User: The target is a bacterial GIY-YIG domain-containing protein.

Target sequence: MAAKSKPAGKKDKSAPWMLYLLRCTDLSLYTGITNNLARRFQMHQNGKASRYTRTRRPVELCYSEICGSRAQALVRECAVKAYSREKKEKLILAPQHRPASPATARTPSF

Starting minibinder: SIEEQIKILKRMISSKYSEEEKLKIALKFIEEYKEDLDEFEEHPGQLIEDAEVFFEDNGVPYIILN

Modelled complex:
């Protein structure tokens, strides 16, 4: 039996690409994508990732979703960056991010 | 590749630096961000954002590519 080892083609991809939102200390939202969310979040908190978040630390990871491939994540990043603030806030409140129960269901304060 | 990442970094650095100085600065970035190089290869926009922070921390004038 002759077994020839061939080099595999290109390296297989690592973890799936994700889109994420960070809540900054000024309450603004930063949109990013990554294939290593834990590392990238720490880079933001350490002030090494983006000028935007560096001056607005501490940041909170308030939303993430799996996009799949790099190409899918790039498309999703572009779409979410174009969302209004209200639409981004609706993403954060989606069922996959279920915080502890809200305090009470009342009309919002202005 | 790392070579392509170095080319991007050098294009960001102010033209008042010599090519030798640009290379030294770019290599310092590569060493400091060595754990992120695989992600930069797949997402050059992330490379650019992190590089801006690095250049500011090191007092290196740069241009914005995006």
């Amino acid at each position: 039996m002759a077994a020839k080892s061939k080099p595999a083609g290109k390296k297989d991809k690592s973890a799936p690409w994700m889109l994420y939102l960070l809540r900054c200390t000024d309450l603004s939202l930063y949109t990013g994508i990554t294939n290593n969310l834990a590392r990238r979040f720490q880079m933001h908190q350490n002030g090494k990732a983006s000028r935007y978040t560096r001056t607005r630390r501490p940041v909170e990871l308030c939303y993430s979703e799996i996009c799949g491939s790099r190409a899918q994540a790039l498309v999703r990043e572009c779409a979410v960056k174009a969302y209004s603030r209200e639409k981004k806030e609706k993403l954060i409140l989606a069922p996959q991010h279920r915080p502890a129960s809200p305090a009470t269901a009342r009309t919002p304060s202005f | 590749s790392i070579e392509e990442q170095i080319k991007i970094l050098k294009r960001m650095i102010s033209s008042k630096y010599s090519e030798e100085e640009k290379l030294k600065i770019a290599l310092k970035f590569i060493e400091e961000y060595k754990e992120d190089l695989d992600e930069f290869e797949e997402h050059p926009g992330q490379l650019i954002e992190d590089a801006e922070v690095f250049f500011e921390d090191n007092g290196v004038p740069y241009i914005i590519l995006n």

Model: All structures and binding effects here are model predictions, so experiments might tell a different story.

User: What happens with Glu39 to Tyr? This glutamate in the binder's second helix hydrogen-bonds to the target's Thr34 and forms a salt bridge with its Arg40.

Model: The design is less likely to bind, by the model. Tyrosine lies against the target's Trp17, Thr34 and Arg40 and hydrogen-bonds to its Ile33 backbone, but glutamate's bonds disappear, as do several polar contacts elsewhere. The added ring apparently cannot compensate.

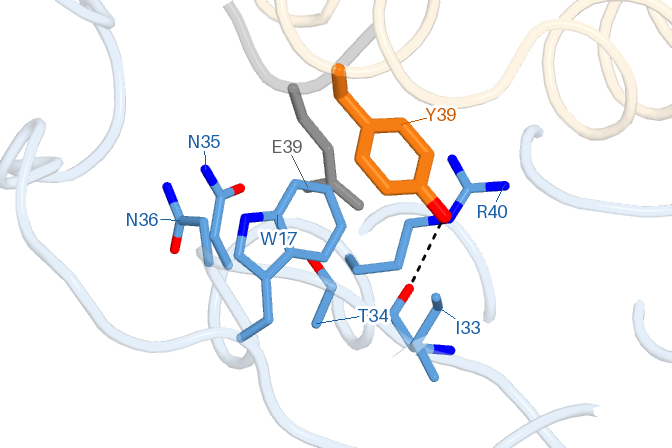
Glu39 to Tyr near target Trp17, Thr34 and Arg40, with the old side chain gray, the new one orange and target residues blue. Dashes in these pictures mark polar contacts in a single prediction; the discussion ignores those that don't recur across predictions.

User: Binder Glu49, in the third helix, hydrogen-bonds to the target's Tyr30. What about Glu49 to Gly?

Model: The predicted effect is strongly negative, and the model cannot place the binder reliably. Glycine has no side chain to reach that tyrosine, and its flexibility may also loosen the helix.

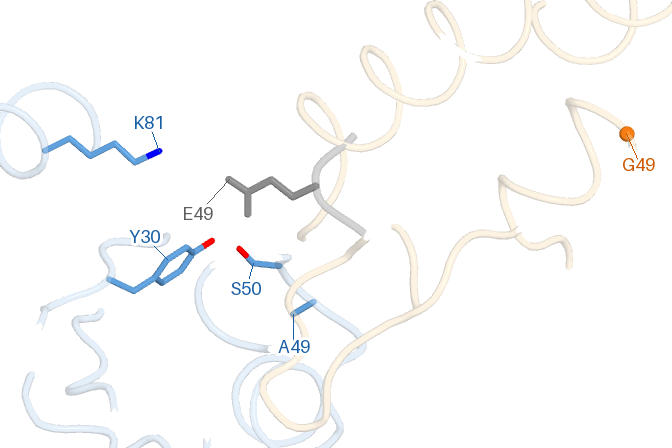
Glu49 to Gly, overlaid on the parent pose, near target Tyr30 and Ser50.

User: And Glu42 to Leu? This second-helix residue rests against the target's Trp17 and Arg70, hydrogen-bonding to the tryptophan.

Model: Binding becomes far less likely, by the model, with no dependable pose. Leucine offers neither a hydrogen-bond acceptor nor a negative charge beside the arginine, which suggests that hydrophobic contact alone is insufficient here.

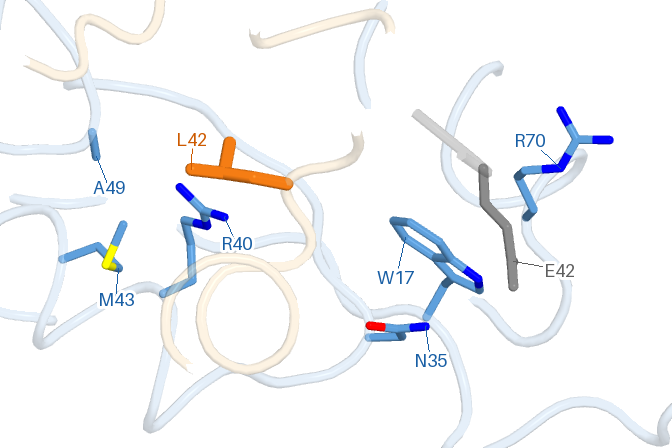
Glu42 to Leu, overlaid on the parent pose, near target Trp17 and Arg70.

User: Next door, the binder's loop residue His43 touches the target's Trp17 and Ile33. How does His43 to Trp fare?

Model: It has a negative predicted effect. The larger ring keeps contact with target Trp17 but trades Ile33 for Arg70 and Leu74. Binder Glu42 gains a hydrogen bond to target Asn35 while leaving Arg70, so the bulk probably displaces its neighbors.

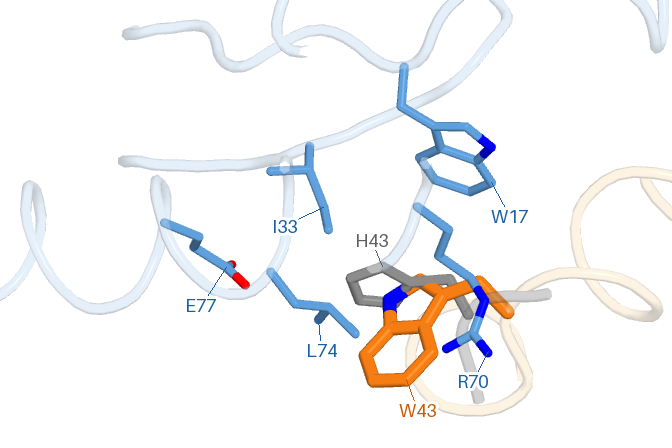
His43 to Trp among target Trp17, Ile33, Arg70 and Leu74.

User: What does Tyr33 to Glu do? The tyrosine, in the binder's second helix, lies against the target's Met43 and Lys48 and hydrogen-bonds to that lysine's backbone.

Model: By the model, this design is much less likely to bind. Glutamate only grazes target Met43, and the Lys48 contacts vanish. This patch seems to need a broad surface over the methionine more than another negative charge.

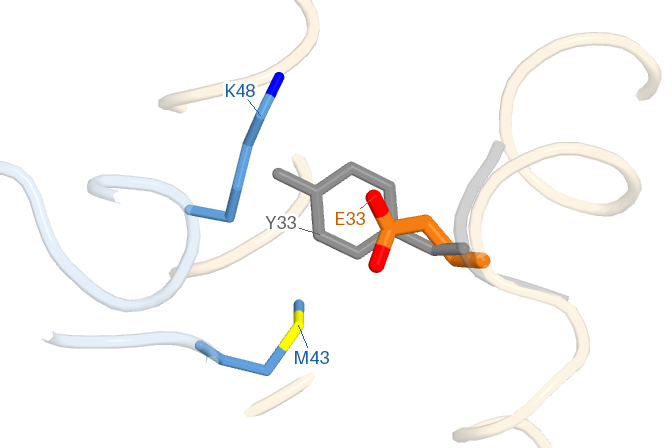
Tyr33 to Glu beside target Met43 and Lys48.

User: Glu56, in the binder's third helix, forms salt bridges with the target's Arg51 and Arg54. What follows from Glu56 to Lys?

Model: The predicted effect is negative. The salt bridges go, and lysine puts a positive charge close to target Arg51, probably turning attraction into repulsion.

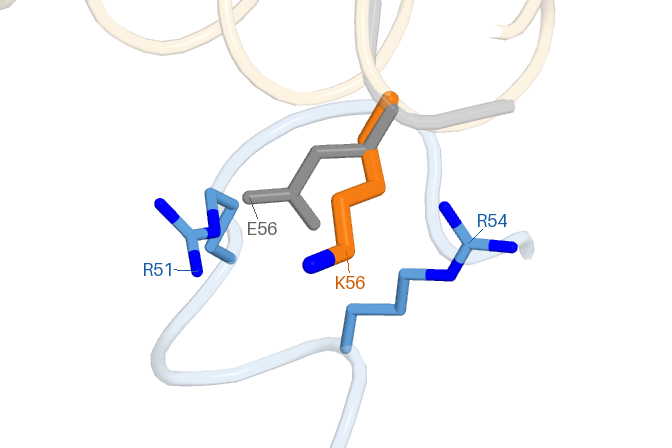
Glu56 to Lys beside target Arg51 and Arg54.

User: How about Glu31 to Asn? That second-helix position makes no lasting contact with the target.

Model: This design is more likely to bind, by the model, and becomes the parent sequence. Asparagine makes no lasting contact either, and binder Glu42 loses its hydrogen bond to target Trp17. The contacts do not explain the gain.

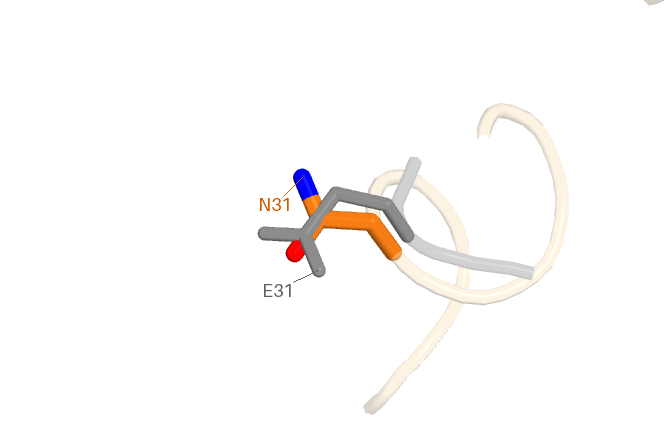
Glu31 to Asn, with no target residue near enough to show.

User: Binder Asp50, in the third helix, has a salt bridge with the target's Arg40 and touches its Ala49. What about Asp50 to Thr?

Model: The predicted effect is positive, so Thr50 joins Asn31 in the parent sequence. Threonine hydrogen-bonds to target Arg40 and the Ala49 backbone. Elsewhere, binder Gln46 bonds to the target's Ile33 backbone and binder Glu42 regains its bond to Trp17, although several salt bridges disappear. Well-placed hydrogen bonds may matter more here than charge.

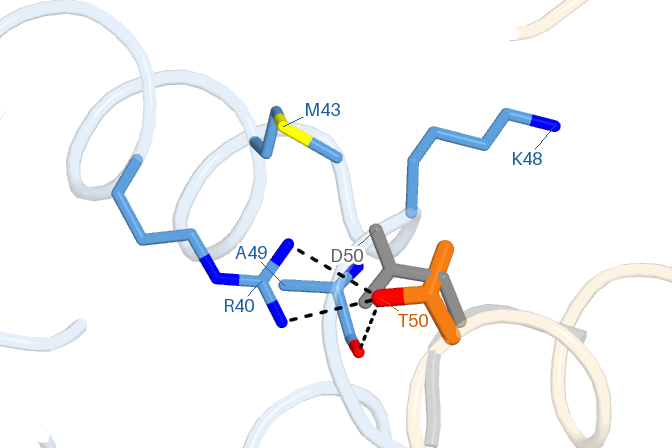
Asp50 to Thr near target Arg40 and Ala49.

User: And Pro44 to Ala? The proline begins the binder's third helix and has no persistent target contact.

Model: The design is far less likely to bind, by the model, which finds no convincing arrangement for the complex. Proline restricts the backbone, so it may hold the turn that positions the contacting helices.

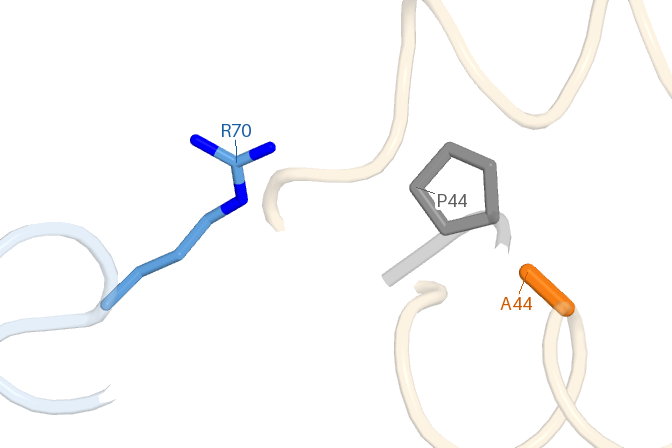
Pro44 to Ala, overlaid on the parent pose, near target Arg70.

User: Val53, in the same helix, nestles against the target's Lys48, Ser50, Arg51 and Arg54. What comes of Val53 to Leu?

Model: A large negative effect is predicted. Leucine touches the same residues, but binder Glu49 loses target Tyr30, and binder His43 loses a hydrogen bond to target Glu77. The longer side chain may wedge the helix away from those partners.

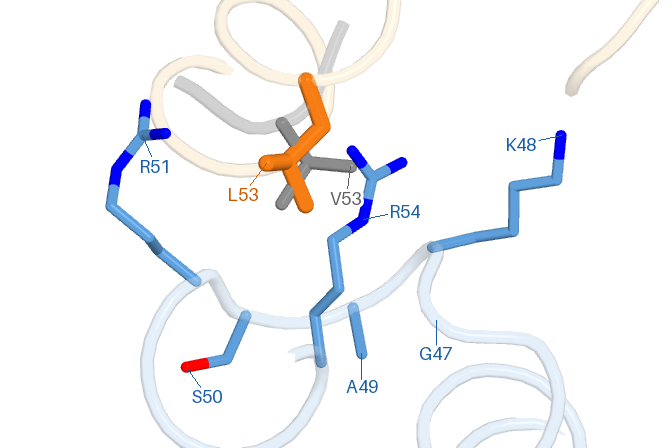
Val53 to Leu among target Lys48, Ser50, Arg51 and Arg54.

User: Its neighbor Glu52 leans on the target's Arg51. How does Glu52 to Asp do?

Model: The model makes binding much less likely and gives no trustworthy pose. The charge is unchanged, but aspartate is a carbon shorter and less suited to helices, so reach or helix stability could be responsible.

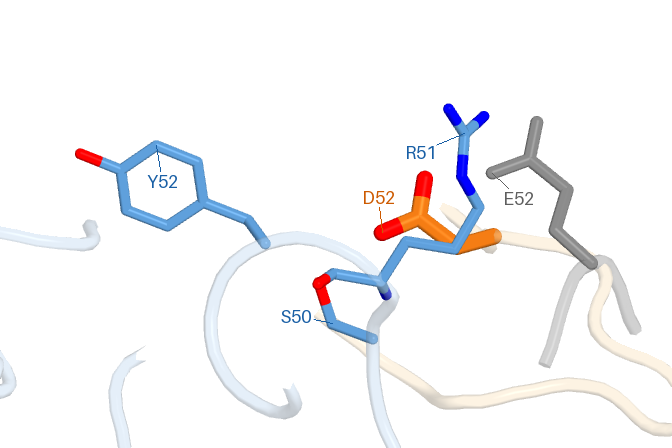
Glu52 to Asp, overlaid on the parent pose, near target Arg51.

User: What about Glu39 to Asn? In the current parent sequence, this glutamate touches the target's Trp17 and Thr34 and hydrogen-bonds to the threonine.

Model: Here the predicted effect is negative. Asparagine hydrogen-bonds to target Thr34 and Asn35 but no longer rests on Trp17, and binder Glu42 loses its bond to that tryptophan. Since tyrosine also falls short, glutamate's combination of length and charge may be what suits this position.

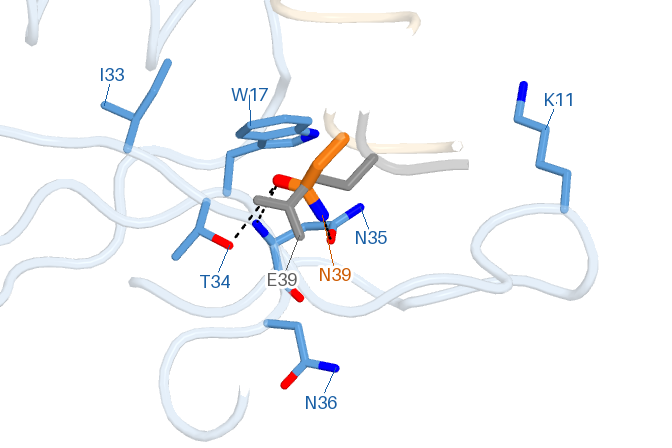
Glu39 to Asn near target Trp17, Thr34 and Asn35.

User: Gln46, in the binder's third helix, hydrogen-bonds to the target's Ile33 backbone and touches its Arg40. What does Gln46 to Asn do?

Model: The design is more likely to bind, by the model, and Asn46 enters the parent sequence. Asparagine keeps these contacts, while binder Glu39 gains a hydrogen bond to the target's Asn35 backbone, and the backbones of binder Thr50 and target Ala49 bond together. The shorter amide may let the surfaces settle closer.

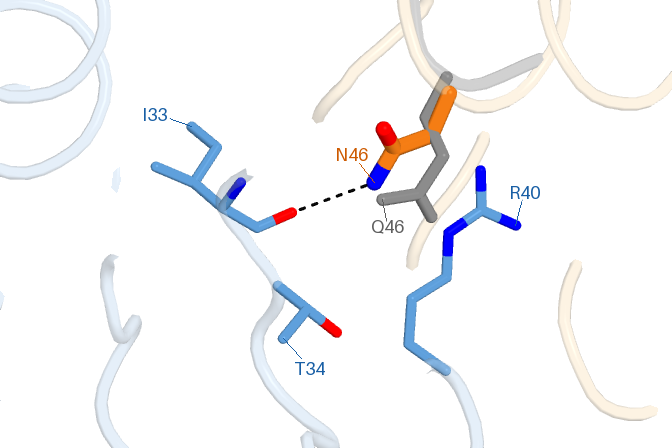
Gln46 to Asn beside target Ile33 and Arg40.

User: And Phe40 to Tyr? This ring in the binder's second helix just brushes the target's Arg40.

Model: The predicted effect is about neutral, and the parent sequence stays. Tyrosine only skims target Arg40 and Met43, so its hydroxyl seems to add little. Binder Asp36 leaves target Met43, and binder Glu49 loses a hydrogen bond to target Ser50, without evident cost.

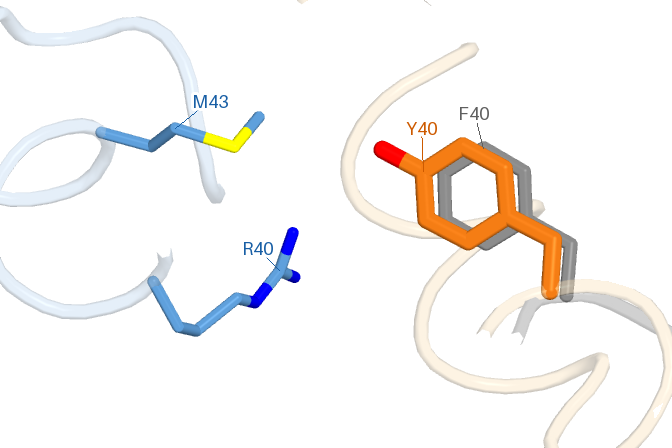
Phe40 to Tyr near target Arg40 and Met43.

User: Gln5, in the binder's first helix, makes no sustained target contact. What about Gln5 to Ile?

Model: Binding is about as likely as before, by the model, so the replacement is not kept. Isoleucine also stays clear of the target, which probably explains the indifference.

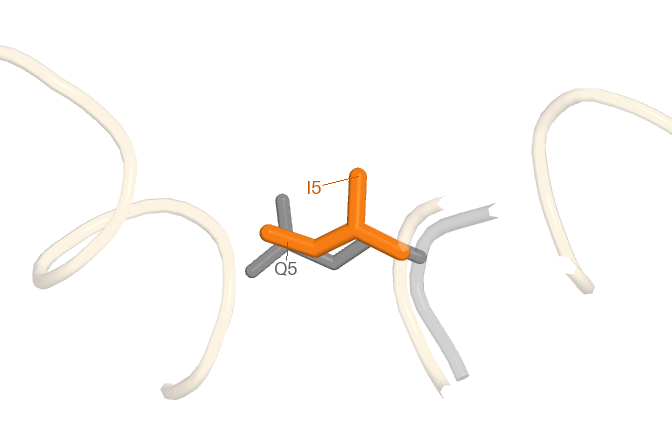
Gln5 to Ile, with no target residue close enough to draw.

User: Its neighbor Glu4 also lacks a stable target contact. How does Glu4 to Ser fare?

Model: The predicted effect is essentially nil, and the parent sequence is unchanged. Serine does not engage the target either, so this charge appears dispensable.

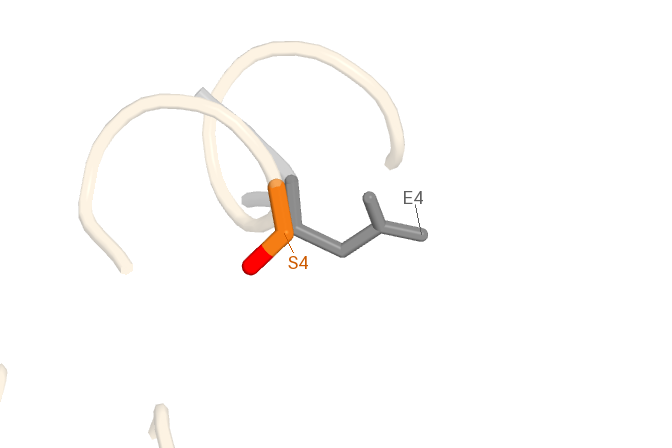
Glu4 to Ser, with no target residue in drawing range.

User: Which design is best overall?

Model: The one combining Glu31 to Asn, Asp50 to Thr and Gln46 to Asn. By the model, it is far more likely to bind than the starting design, and its interface is confidently predicted.

Final sequence: SIEEQIKILKRMISSKYSEEEKLKIALKFINEYKEDLDEFEEHPGNLIETAEVFFEDNGVPYIILN

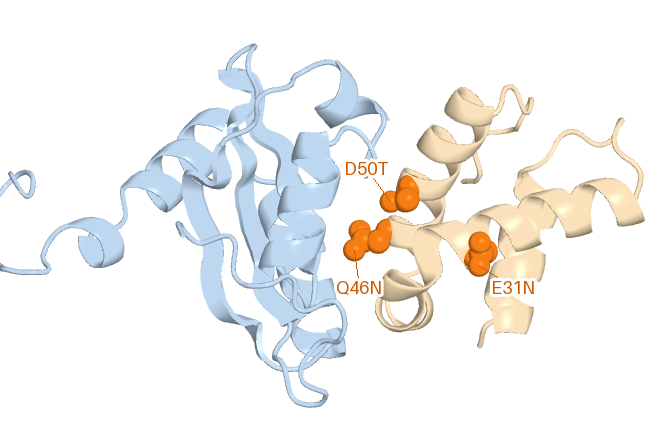
The whole final complex, with the target pale blue, the binder pale orange and the replaced side chains as orange spheres.

User: What does this target want from a binder?

Model: The predictions favor acidic side chains facing its positively charged surface, presented by the binder's second and third helices. Binder Glu35 and Asp36 pair with target Arg39, binder Glu56 with target Arg51 and Arg54, and binder Asp57 with target Lys48 and Arg54, though of these only Glu56 is probed by a replacement.

Glutamate is also preferred at binder position 39 by target Thr34, at 42 by Trp17 and Arg70, at 49 by Tyr30, and at 52 by Arg51. Near target Arg40, however, the model favors short, neutral polar residues, binder Asn46 and Thr50, which hydrogen-bond to the target's backbone.

Shape counts too: the binder does best with Tyr33 covering target Met43, His43 beside target Trp17 and Ile33, compact Val53 against target Ser50 and Arg51, and Pro44 starting the third helix. Asn31 is favored for unclear reasons. The predictions argue against extra bulk at binder positions 39, 43 and 53, shortening or removing the contacting glutamates, and placing a positive charge opposite target Arg51.